# Nanobody variants against a glyoxalase-like protein

The target is a glyoxalase-like domain-containing protein from Bacteroidota.

Target sequence: MENPRYSIQGMTMAITNMEKMLSFYSNVFDIQFEEKEMYNSKLYTGIWGGLNLLFCPAEIAQNTATQNRHQFDIIVSDIQKTIYLAIQHGGETIGDIFEDASSLSIGIYDPDKNSITFKQLKE

Starting nanobody binder, numbered sequentially along the chain: QVQLQESGGGLVQPGGSLRLSCAASGSVSSINYMGWYRQAPGKQRELVAAISTGGDTIYADSVKGRFTISRDNAKNTVYLQMNSLKPEDTAVYYCTAILRYSAKIYWGQGTQVTVSS

Here is the predicted structure of the unmutated complex.
């Protein structure tokens, strides 16, 4: 990618169940979270797909949404492993794997009920 | 196509052990995961354990520490060692195979495991 006018450096997620969300993201995505203290609360930082990720308690973030307003579509190398890890760490599948000529895909809720689409490309 | 042949089910007392085996034949080179599901009467079918060709394992929480899945890639055979069996483990156990680039799950015919005093 050559000299874009902007780039996405990171994101902040408003978290309702911090323990379950840390478990899900660290195990599904191999994220190493680091604890930070801010606003008399514990926040967590890590790297997610090259993005700086901040987990912030929902009350500190002043977020009252019950579900995500944006959805990530994530390429994975092994959709079955992703599903197994997600379920083991508080996730929930949304329907069955969908197959087309080029890919396998599935929706998954994380523990805070944010939906994510995972896709495995066929070779 | 993949064919799966289970063996090793039966009747066992609580606290006992059983070993299930499942051999795959047919188009076996594309298999990514082999594993076991179980279905008790009146319940939904649930994952018990799965193992990839690389040896990565997944276990249901209810069987961790009691069940061990293993695989002989040369024989295309998966094994489930079930120790410390409980009445709650009573179910039909199904061998499964999952190909790397297909949503299709191949199922065996099932083998009954009954844990009863």
């Amino acid at each position: 990618m050559e000299n874009p006018r902007y780039s996405i450096q990171g994101m902040t997620m408003a978290i309702t169940n911090m323990e379950k969300m840390l478990s899900f993201y660290s195990n599904v995505f191999d994220i190493q979270f680091e604890e930070k203290e801010m606003y008399n609360s514990k926040l967590y930082t890590g790297i997610w797909g090259g993005l700086n990720l901040l987990f912030c308690p929902a009350e500190i973030a002043q977020n009252t949404a019950t579900q995500n307003r944006h959805q990530f579509d994530i390429i994975v190398s092994d959709i079955q492993k992703t599903i197994y890890l997600a379920i083991q760490h508080g996730g929930e599948t949304i329907g069955d794997i969908f197959e087309d000529a080029s890919s396998l895909s599935i929706g998954i809720y994380d523990p805070d009920k944010n939906s994510i689409t995972f896709k495995q490309l066929k070779e | 196509q993949v064919q799966l042949q289970e063996s090793g089910g039966g009747l066992v007392q609580p606290g006992g052990s059983l070993r299930l085996s499942c051999a795959a034949s047919g188009s076996v080179s594309s298999i990514n995961y082999m594993g076991w599901y179980r279905q008790a009467p009146g319940k939904q079918r649930e994952l018990v354990a799965a193992i990839s060709t690389g040896g990565d394992t997944i276990y249901a929480d209810s069987v961790k520490g009691r069940f061990t899945i293993s695989r002989d890639n040369a024989k295309n055979t998966v094994y489930l060692q079930m120790n410390s069996l409980k009445p709650e483990d009573t179910a039909v156990y199904y061998c499964t195979a999952i190909l790397r680039y297909s949503a299709k799950i191949y199922w065996g015919q099932g083998t009954q495991v009954t844990v009863s005093s």

Every structure and outcome here is a computed prediction, with no laboratory measurement behind it.

1. Is binding gained or reduced with Asn32→Gln and Ala50→Ser in the binder? Result: Greatly reduced, in the prediction. In the starting design, our first baseline, Asn32 in CDR1 grazes target Asp78, and Ala50 in CDR2 packs against target Tyr84. The variant cannot be placed reliably on the target. A polar hydroxyl may suit the aromatic ring less well than a plain methyl, though the longer glutamine could also be responsible.

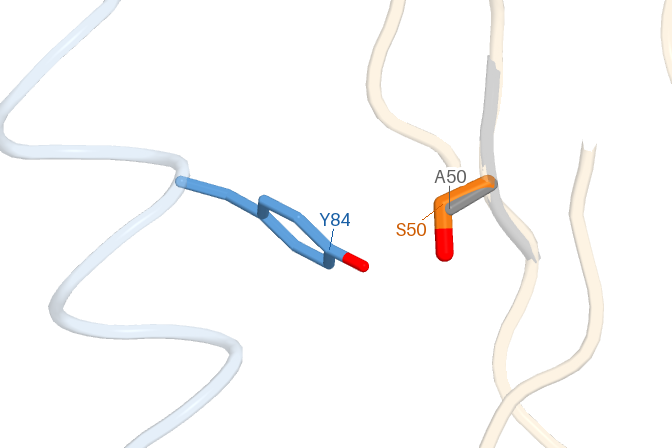
Ala50→Ser near target Tyr84, with the variant laid onto the earlier pose; close-ups show old side chains in gray, new ones in orange and target residues in blue. Throughout, dashed lines are the polar contacts of just the one model drawn; a bond that most other predictions lack is treated as absent in the text.

2. I only have budget for variants that improve binding. Does Ala50→Gly with Tyr59→Ile qualify? Result: It doesn't; predicted binding falls sharply. Glycine removes the methyl that rests on target Tyr84. Tyr59, also in CDR2, hydrogen-bonds to target Gln88 through its backbone, which isoleucine could do in principle. No dependable complex emerges to show which change matters.

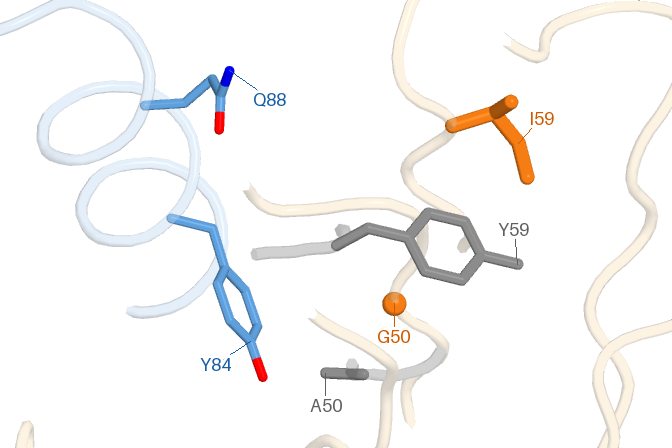
Ala50→Gly and Tyr59→Ile, with target Tyr84 and Gln88.

3. Will the target be bound less tightly after Ala50→Leu and Ala103→Phe? Result: Yes, far less tightly, as modelled. Besides Ala50's contact with target Tyr84, the baseline has Ala103 in CDR3 packing on target Ile97 and making a backbone hydrogen bond to target Glu99. The variant's position is uncertain. Either bulky replacement may crowd a space that fits a methyl group.

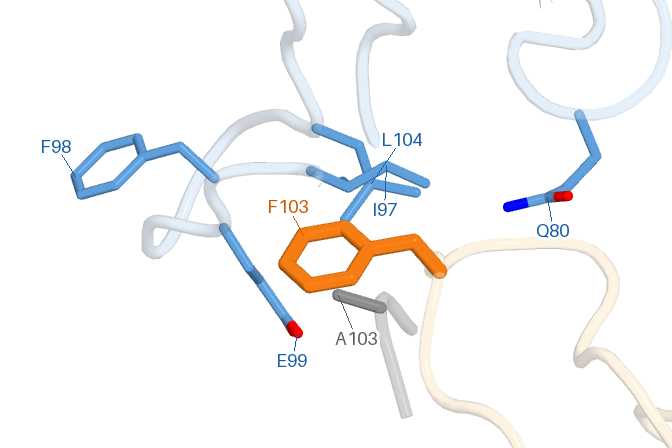
Ala103→Phe laid onto the earlier pose, with target Gln80, Ile97, Phe98, Glu99 and Leu104.

4. I'm worried Ile98→Met and Lys104→Val might wreck binding. Should I be? Result: No, they are predicted to enhance it. In CDR3, Ile98 packs only on target Gln80, whereas the longer, flexible methionine also reaches target Tyr84. Lys104 has no consistent contact, and valine just brushes target Asp96.

The binder also shifts. Its Asn32 side chain and Leu99 backbone gain hydrogen bonds to target Gln80, and its Leu47 backbone gains one to target Gln88. Binder Tyr101 leaves target Lys122, and binder Ala103 leaves target Ile97. The gain may come from this broader reseating. Both changes enter the baseline.

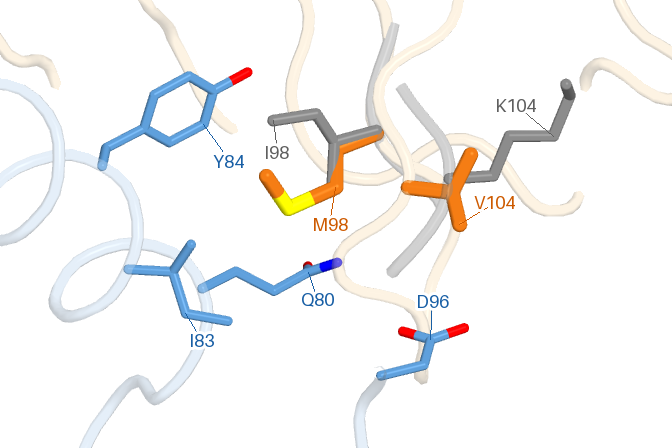
Ile98→Met and Lys104→Val, with the old binder laid onto the new pose beside target Gln80, Ile83, Tyr84 and Asp96.

5. What would you expect from Tyr101→Gly and Ala103→Pro? Result: Expect much weaker binding, with no well-defined complex. In the baseline, these CDR3 residues do different jobs: Tyr101 packs on target Glu99 and Leu104, while Ala103's backbone hydrogen-bonds to target Asp96. Glycine has no side chain to pack, and proline restricts the backbone and lacks an amide hydrogen. Either could unsettle the loop.

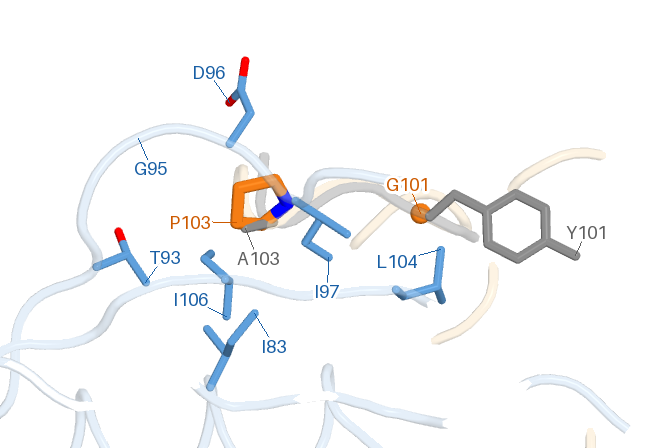
Ala103→Pro and Tyr101→Gly, with target Ile83, Thr93, Gly95, Asp96, Ile97, Leu104 and Ile106.

6. Is binding gained or reduced with Leu99→Lys and Tyr101→Arg? Result: Neither; predicted binding is about the same. Lys99 in CDR3 keeps leucine's backbone hydrogen bond to target Gln80. Arg101 preserves the packing on target Glu99 and Leu104 and adds a salt bridge to that glutamate. It also lies near the positively charged target Lys122, which may offset the attraction. The baseline stays as it is.

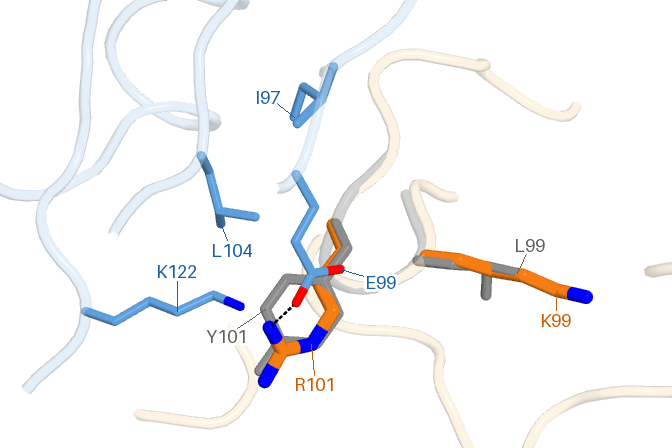
Tyr101→Arg and Leu99→Lys, with target Ile97, Glu99, Leu104 and Lys122.

7. On that same budget, does Tyr33→Phe with Ser102→Asn qualify? Result: It doesn't; computed binding drops steeply. Tyr33 in CDR1 hydrogen-bonds to target Asp78 and packs on Asp78, Gln80 and Tyr84. Ser102 in CDR3 hydrogen-bonds to target Asp96 and, through its backbone, to target Gln80. Both changes remove a hydroxyl, plausibly disturbing bonds to the two aspartates, but the variant's placement is too uncertain to tell.

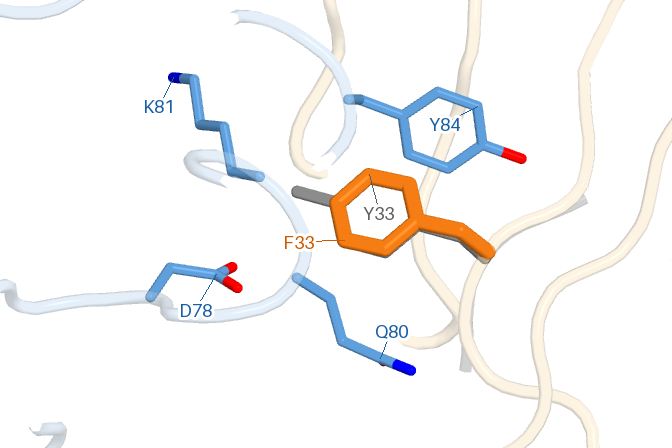
Tyr33→Phe, with target Asp78, Gln80, Lys81 and Tyr84.

8. Will the target be bound less tightly after Leu99→Lys and Val104→Pro? Result: Yes, less tightly, by prediction. Lys99 again keeps the backbone bond to target Gln80, and Pro104 packs on target Asp96, which valine only skims. Binder Thr96 gains a hydrogen bond to target Tyr84, and binder Met98 gains packing on target Ile83. These additions don't explain the decline; proline may strain CDR3.

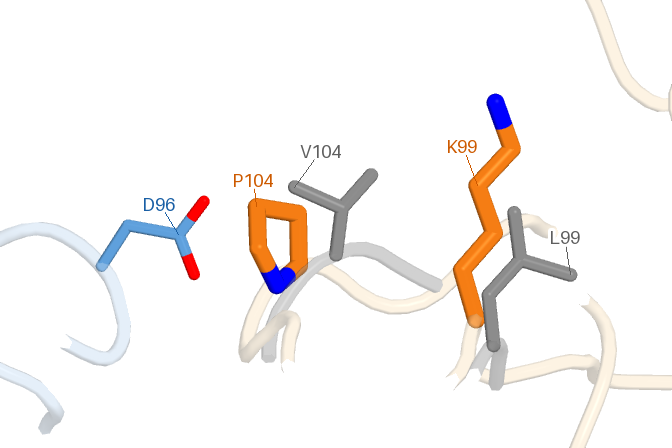
Leu99→Lys and Val104→Pro, with target Asp96.

9. Should I worry that Asp56→Ser and Tyr101→Arg might wreck binding? Result: No, modelled binding improves. Asp56 in CDR2 puts a negative charge near target Asp78. Neutral serine removes that pairing and lightly touches target Asp78 and Lys81. Arg101 retains tyrosine's packing on target Glu99 and Leu104 and forms the salt bridge, this time without a close approach to target Lys122. Better charge matching at both sites is a plausible reason, and both changes join the baseline.

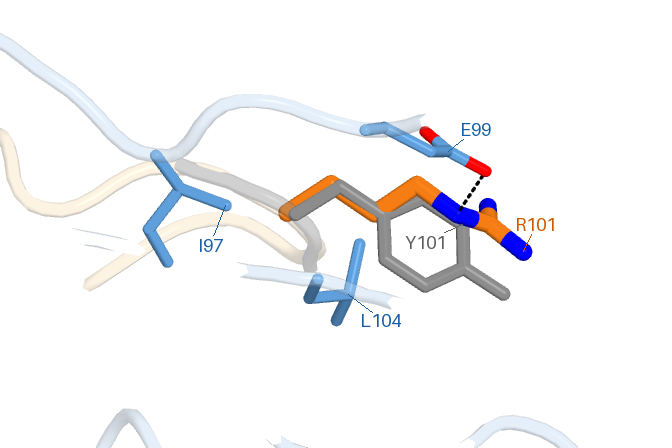
Tyr101→Arg, with target Ile97, Glu99 and Leu104.

10. What would you expect if Asn32→Asp and Ser56→Ile were applied? Result: Expect much weaker binding. Asn32 hydrogen-bonds to target Gln80, but aspartate makes only a glancing contact, perhaps because it lacks the amide donor. Ile56 touches target Asp78 and Lys81 as lightly as serine does, so it brings hydrophobic bulk to a charged patch for no evident return. Binder Ala103 does gain packing on target Asp96.

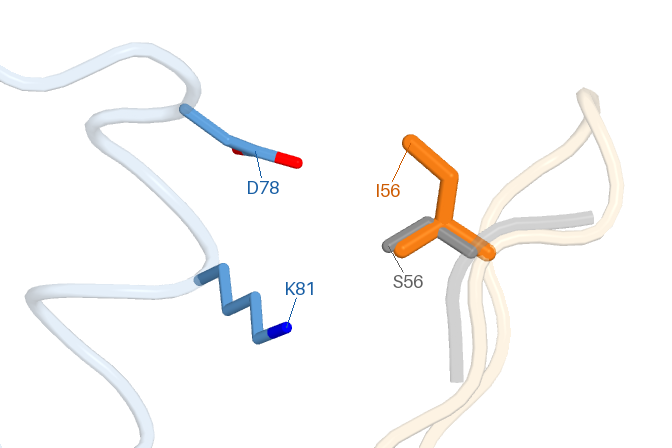
Ser56→Ile, with target Asp78 and Lys81.

11. Is binding gained or reduced with Tyr33→Ser and Ser56→Lys? Result: Heavily reduced, as computed, and no convincing complex forms. Baseline Tyr33 now spans target Asp78, Gln80, Lys81 and Tyr84. Serine keeps a hydroxyl but has neither the ring nor the reach. Lysine at binder position 56 might attract target Asp78, yet could equally be repelled by target Lys81.

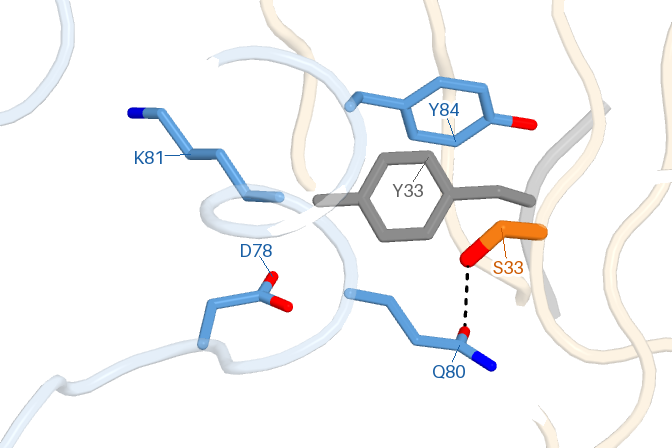
Tyr33→Ser, with target Asp78, Gln80, Lys81 and Tyr84.

12. If I can only fund improvements, does Ser56→His with Met98→Ser qualify? Result: It doesn't; predicted binding goes far down. Met98 packs on target Gln80 and Tyr84, and serine is probably too short and polar to do so. Histidine adds a ring where Ser56 only grazes target Asp78 and Lys81. Without a reliable placement, both explanations remain inferences.

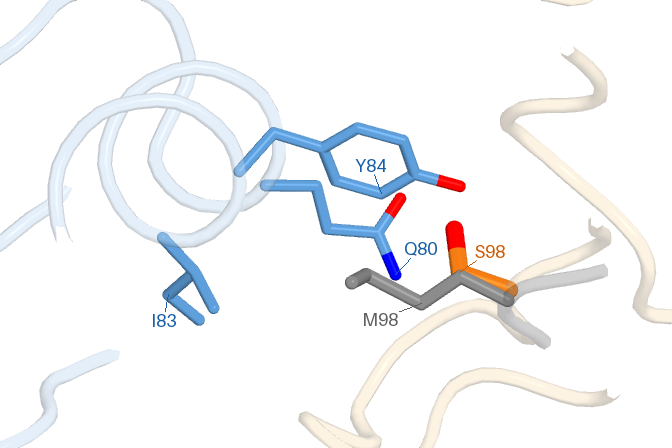
Met98→Ser, with target Gln80, Ile83 and Tyr84.

13. Will the target be held less tightly after Tyr33→Met and Thr57→Lys? Result: Yes, much less tightly in the model. Met33 still packs on target Gln80 and Tyr84, but loses tyrosine's contacts with target Asp78 and Lys81, including the hydrogen bond. In CDR2, Thr57's backbone bond to target Lys81 gives way to a faint touch from lysine. New contacts from binder Thr96, Met98 and Ala103 apparently cannot compensate for this loosened grip.

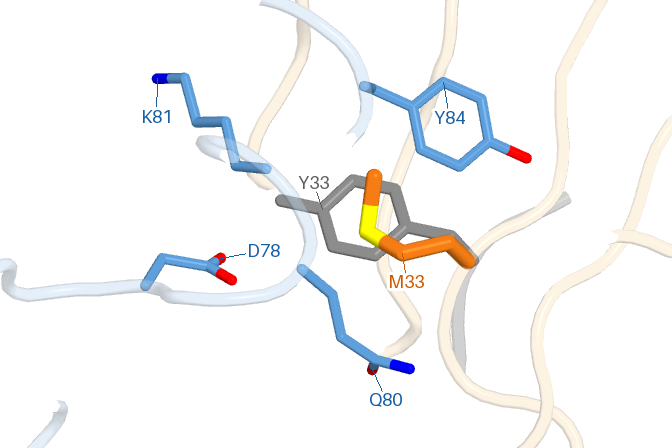
Tyr33→Met, with target Asp78, Gln80, Lys81 and Tyr84.

14. I'm worried about Met98→Leu and Arg100→Lys. Should I be? Result: Yes, binding is predicted to worsen. Leu98 packs on target Gln80 and Tyr84 just as methionine does, and Lys100 in CDR3 brushes target Gln80 just as arginine does. Binder Ala103 even gains packing on target Asp96. The contacts leave the loss unexplained, though branched leucine may fit less comfortably.

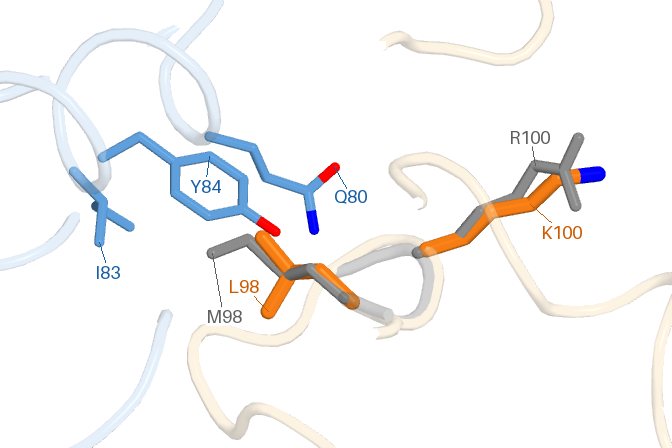
Met98→Leu and Arg100→Lys, with target Gln80, Ile83 and Tyr84.

15. What would you expect from Ser30→Arg and Ile105→Leu? Result: Expect stronger binding. Position 30 in CDR1 has no lasting target contact with either side chain. In CDR3, Ile105 only skims target Tyr84, while leucine, branching farther from the backbone, packs against it. Binder Leu47 loses its backbone bond to target Gln88. The closer packing is a plausible cause, although an indirect effect of Arg30 cannot be excluded. Both changes pass into the baseline.

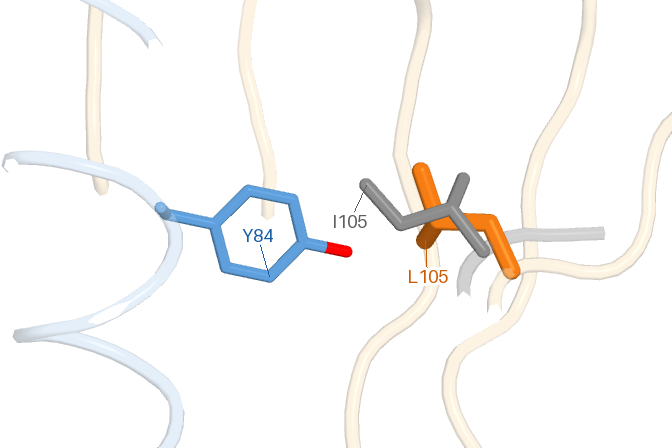
Ile105→Leu, with target Tyr84.

16. Is binding gained or reduced with Tyr33→Val and Leu105→Tyr? Result: Greatly reduced, the prediction says, and the binder finds no clear position. Valine cannot supply Tyr33's hydrogen bond to target Asp78 and is probably too small for its broad packing. Tyrosine at binder position 105 may be too large for leucine's place against target Tyr84.

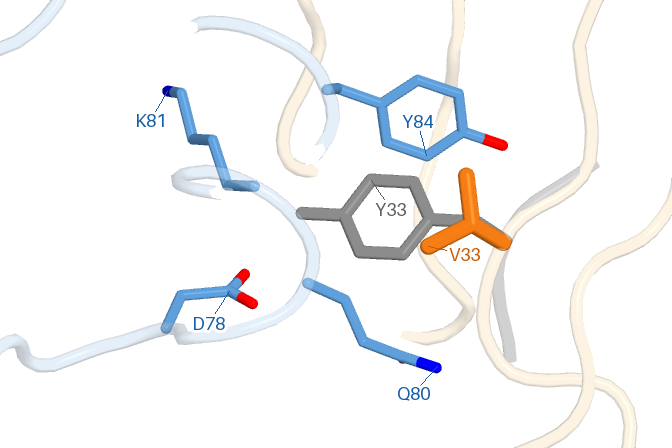
Tyr33→Val laid onto the earlier pose, with target Asp78, Gln80, Lys81 and Tyr84.

17. With a budget for improvements only, does Tyr33→Trp with Leu105→Arg qualify? Result: It doesn't; modelled binding falls a long way. Trp33 keeps a hydrogen bond to target Asp78 and packs on Gln80, Lys81 and Tyr84, but no longer on Asp78. Arg105 trades packing on target Tyr84 for a hydrogen bond to target Gln80. Binder Ile58 gains contact with target Leu85, while binder Thr57 loses its bond to target Lys81 and binder Ala103 its packing on target Ile83. Keeping the Asp78 bond therefore seems insufficient.

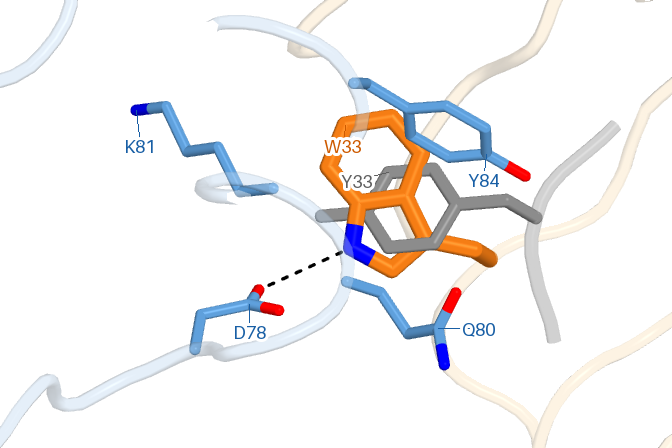
Tyr33→Trp, with target Asp78, Gln80, Lys81 and Tyr84.

18. Will the target be bound less tightly after Tyr33→Leu and Ser102→Asp? Result: Yes, far less tightly by prediction, with no trustworthy placement. Leucine lacks Tyr33's flat ring and cannot hydrogen-bond to target Asp78 through its side chain. Aspartate puts a negative charge where Ser102 bonds to target Asp96, probably replacing attraction with repulsion.

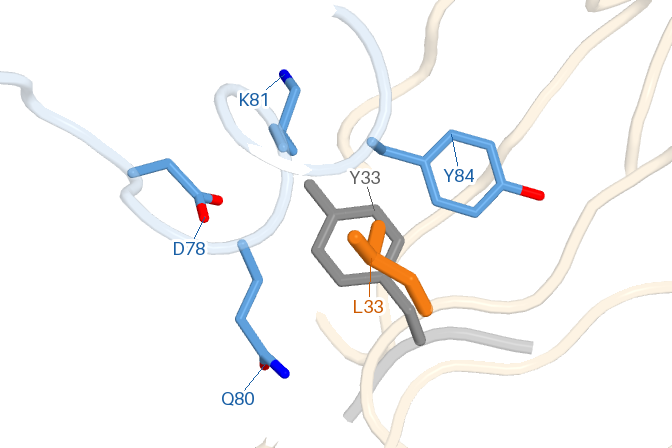
Tyr33→Leu, with target Asp78, Gln80, Lys81 and Tyr84.

19. Should I worry that Tyr33→His and Ser102→Tyr might wreck binding? Result: Yes, it is predicted to worsen severely. Histidine is aromatic and can donate a hydrogen bond, but may fall short of target Asp78. Tyrosine keeps Ser102's hydroxyl but carries it much farther out, possibly overshooting target Asp96. No settled complex is available to check either idea.

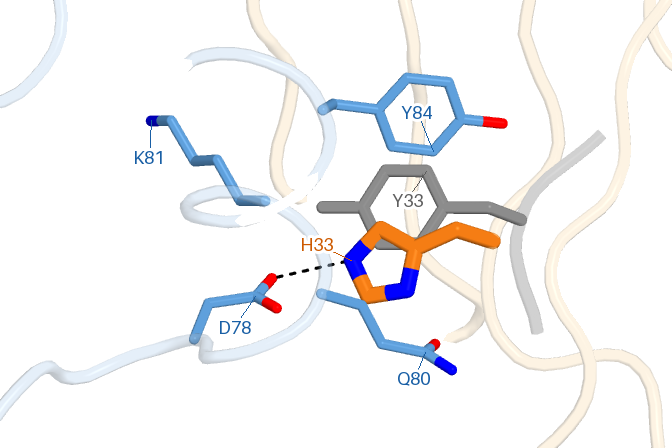
Tyr33→His, with target Asp78, Gln80, Lys81 and Tyr84.

The best design overall is variant 15, which carries Ser30→Arg, Asp56→Ser, Ile98→Met, Tyr101→Arg, Lys104→Val and Ile105→Leu. Its interface is modelled with confidence, and its predicted binding is far better than the starting design's.

Final sequence: QVQLQESGGGLVQPGGSLRLSCAASGSVSRINYMGWYRQAPGKQRELVAAISTGGSTIYADSVKGRFTISRDNAKNTVYLQMNSLKPEDTAVYYCTAMLRRSAVLYWGQGTQVTVSS

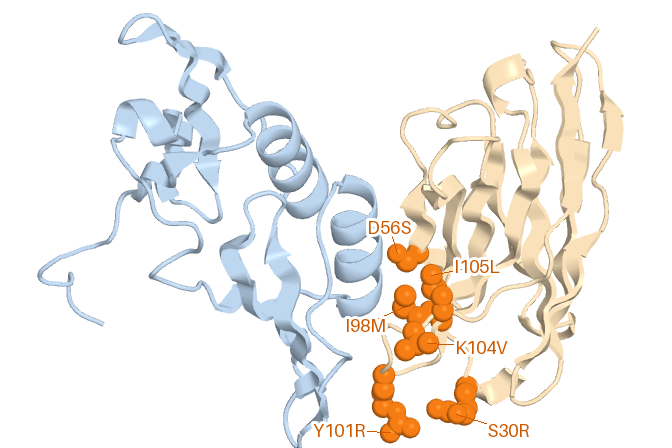
The whole final complex, with the target in pale blue, the binder in pale orange and side chains that differ from the start as orange spheres.

What does this target want from a binder? Because the changes came in pairs, preferences at single positions are inferred.

The predictions favor close packing around target Tyr84, supplied by binder Tyr33, Tyr37, Leu47, Ala50, Ile58, Met98 and Leu105. They favor a small methyl at 50, a flexible hydrophobic chain at 98 and leucine at 105. Tyr33 combines broad packing with a hydrogen bond to target Asp78, and every variant replacing it fares far worse.

The favored polar contacts link target Gln80 to binder Asn32 and the backbones of Leu99 and Ser102, and target Lys81 to binder Thr57's backbone. Target Asp96 is met by binder Ser102 and the backbone of Ala103, whose small side chain rests on target Ile83. Small, neutral serine at binder position 56 suits the charged Asp78 and Lys81 patch, while arginine at 101 offers both packing and a salt bridge to target Glu99.

The predictions disfavor negative charge beside the target's aspartates, bulk at binder positions 50, 56, 102 and 103, proline at 103 or 104, and removing the packing side chains at 98 or 101.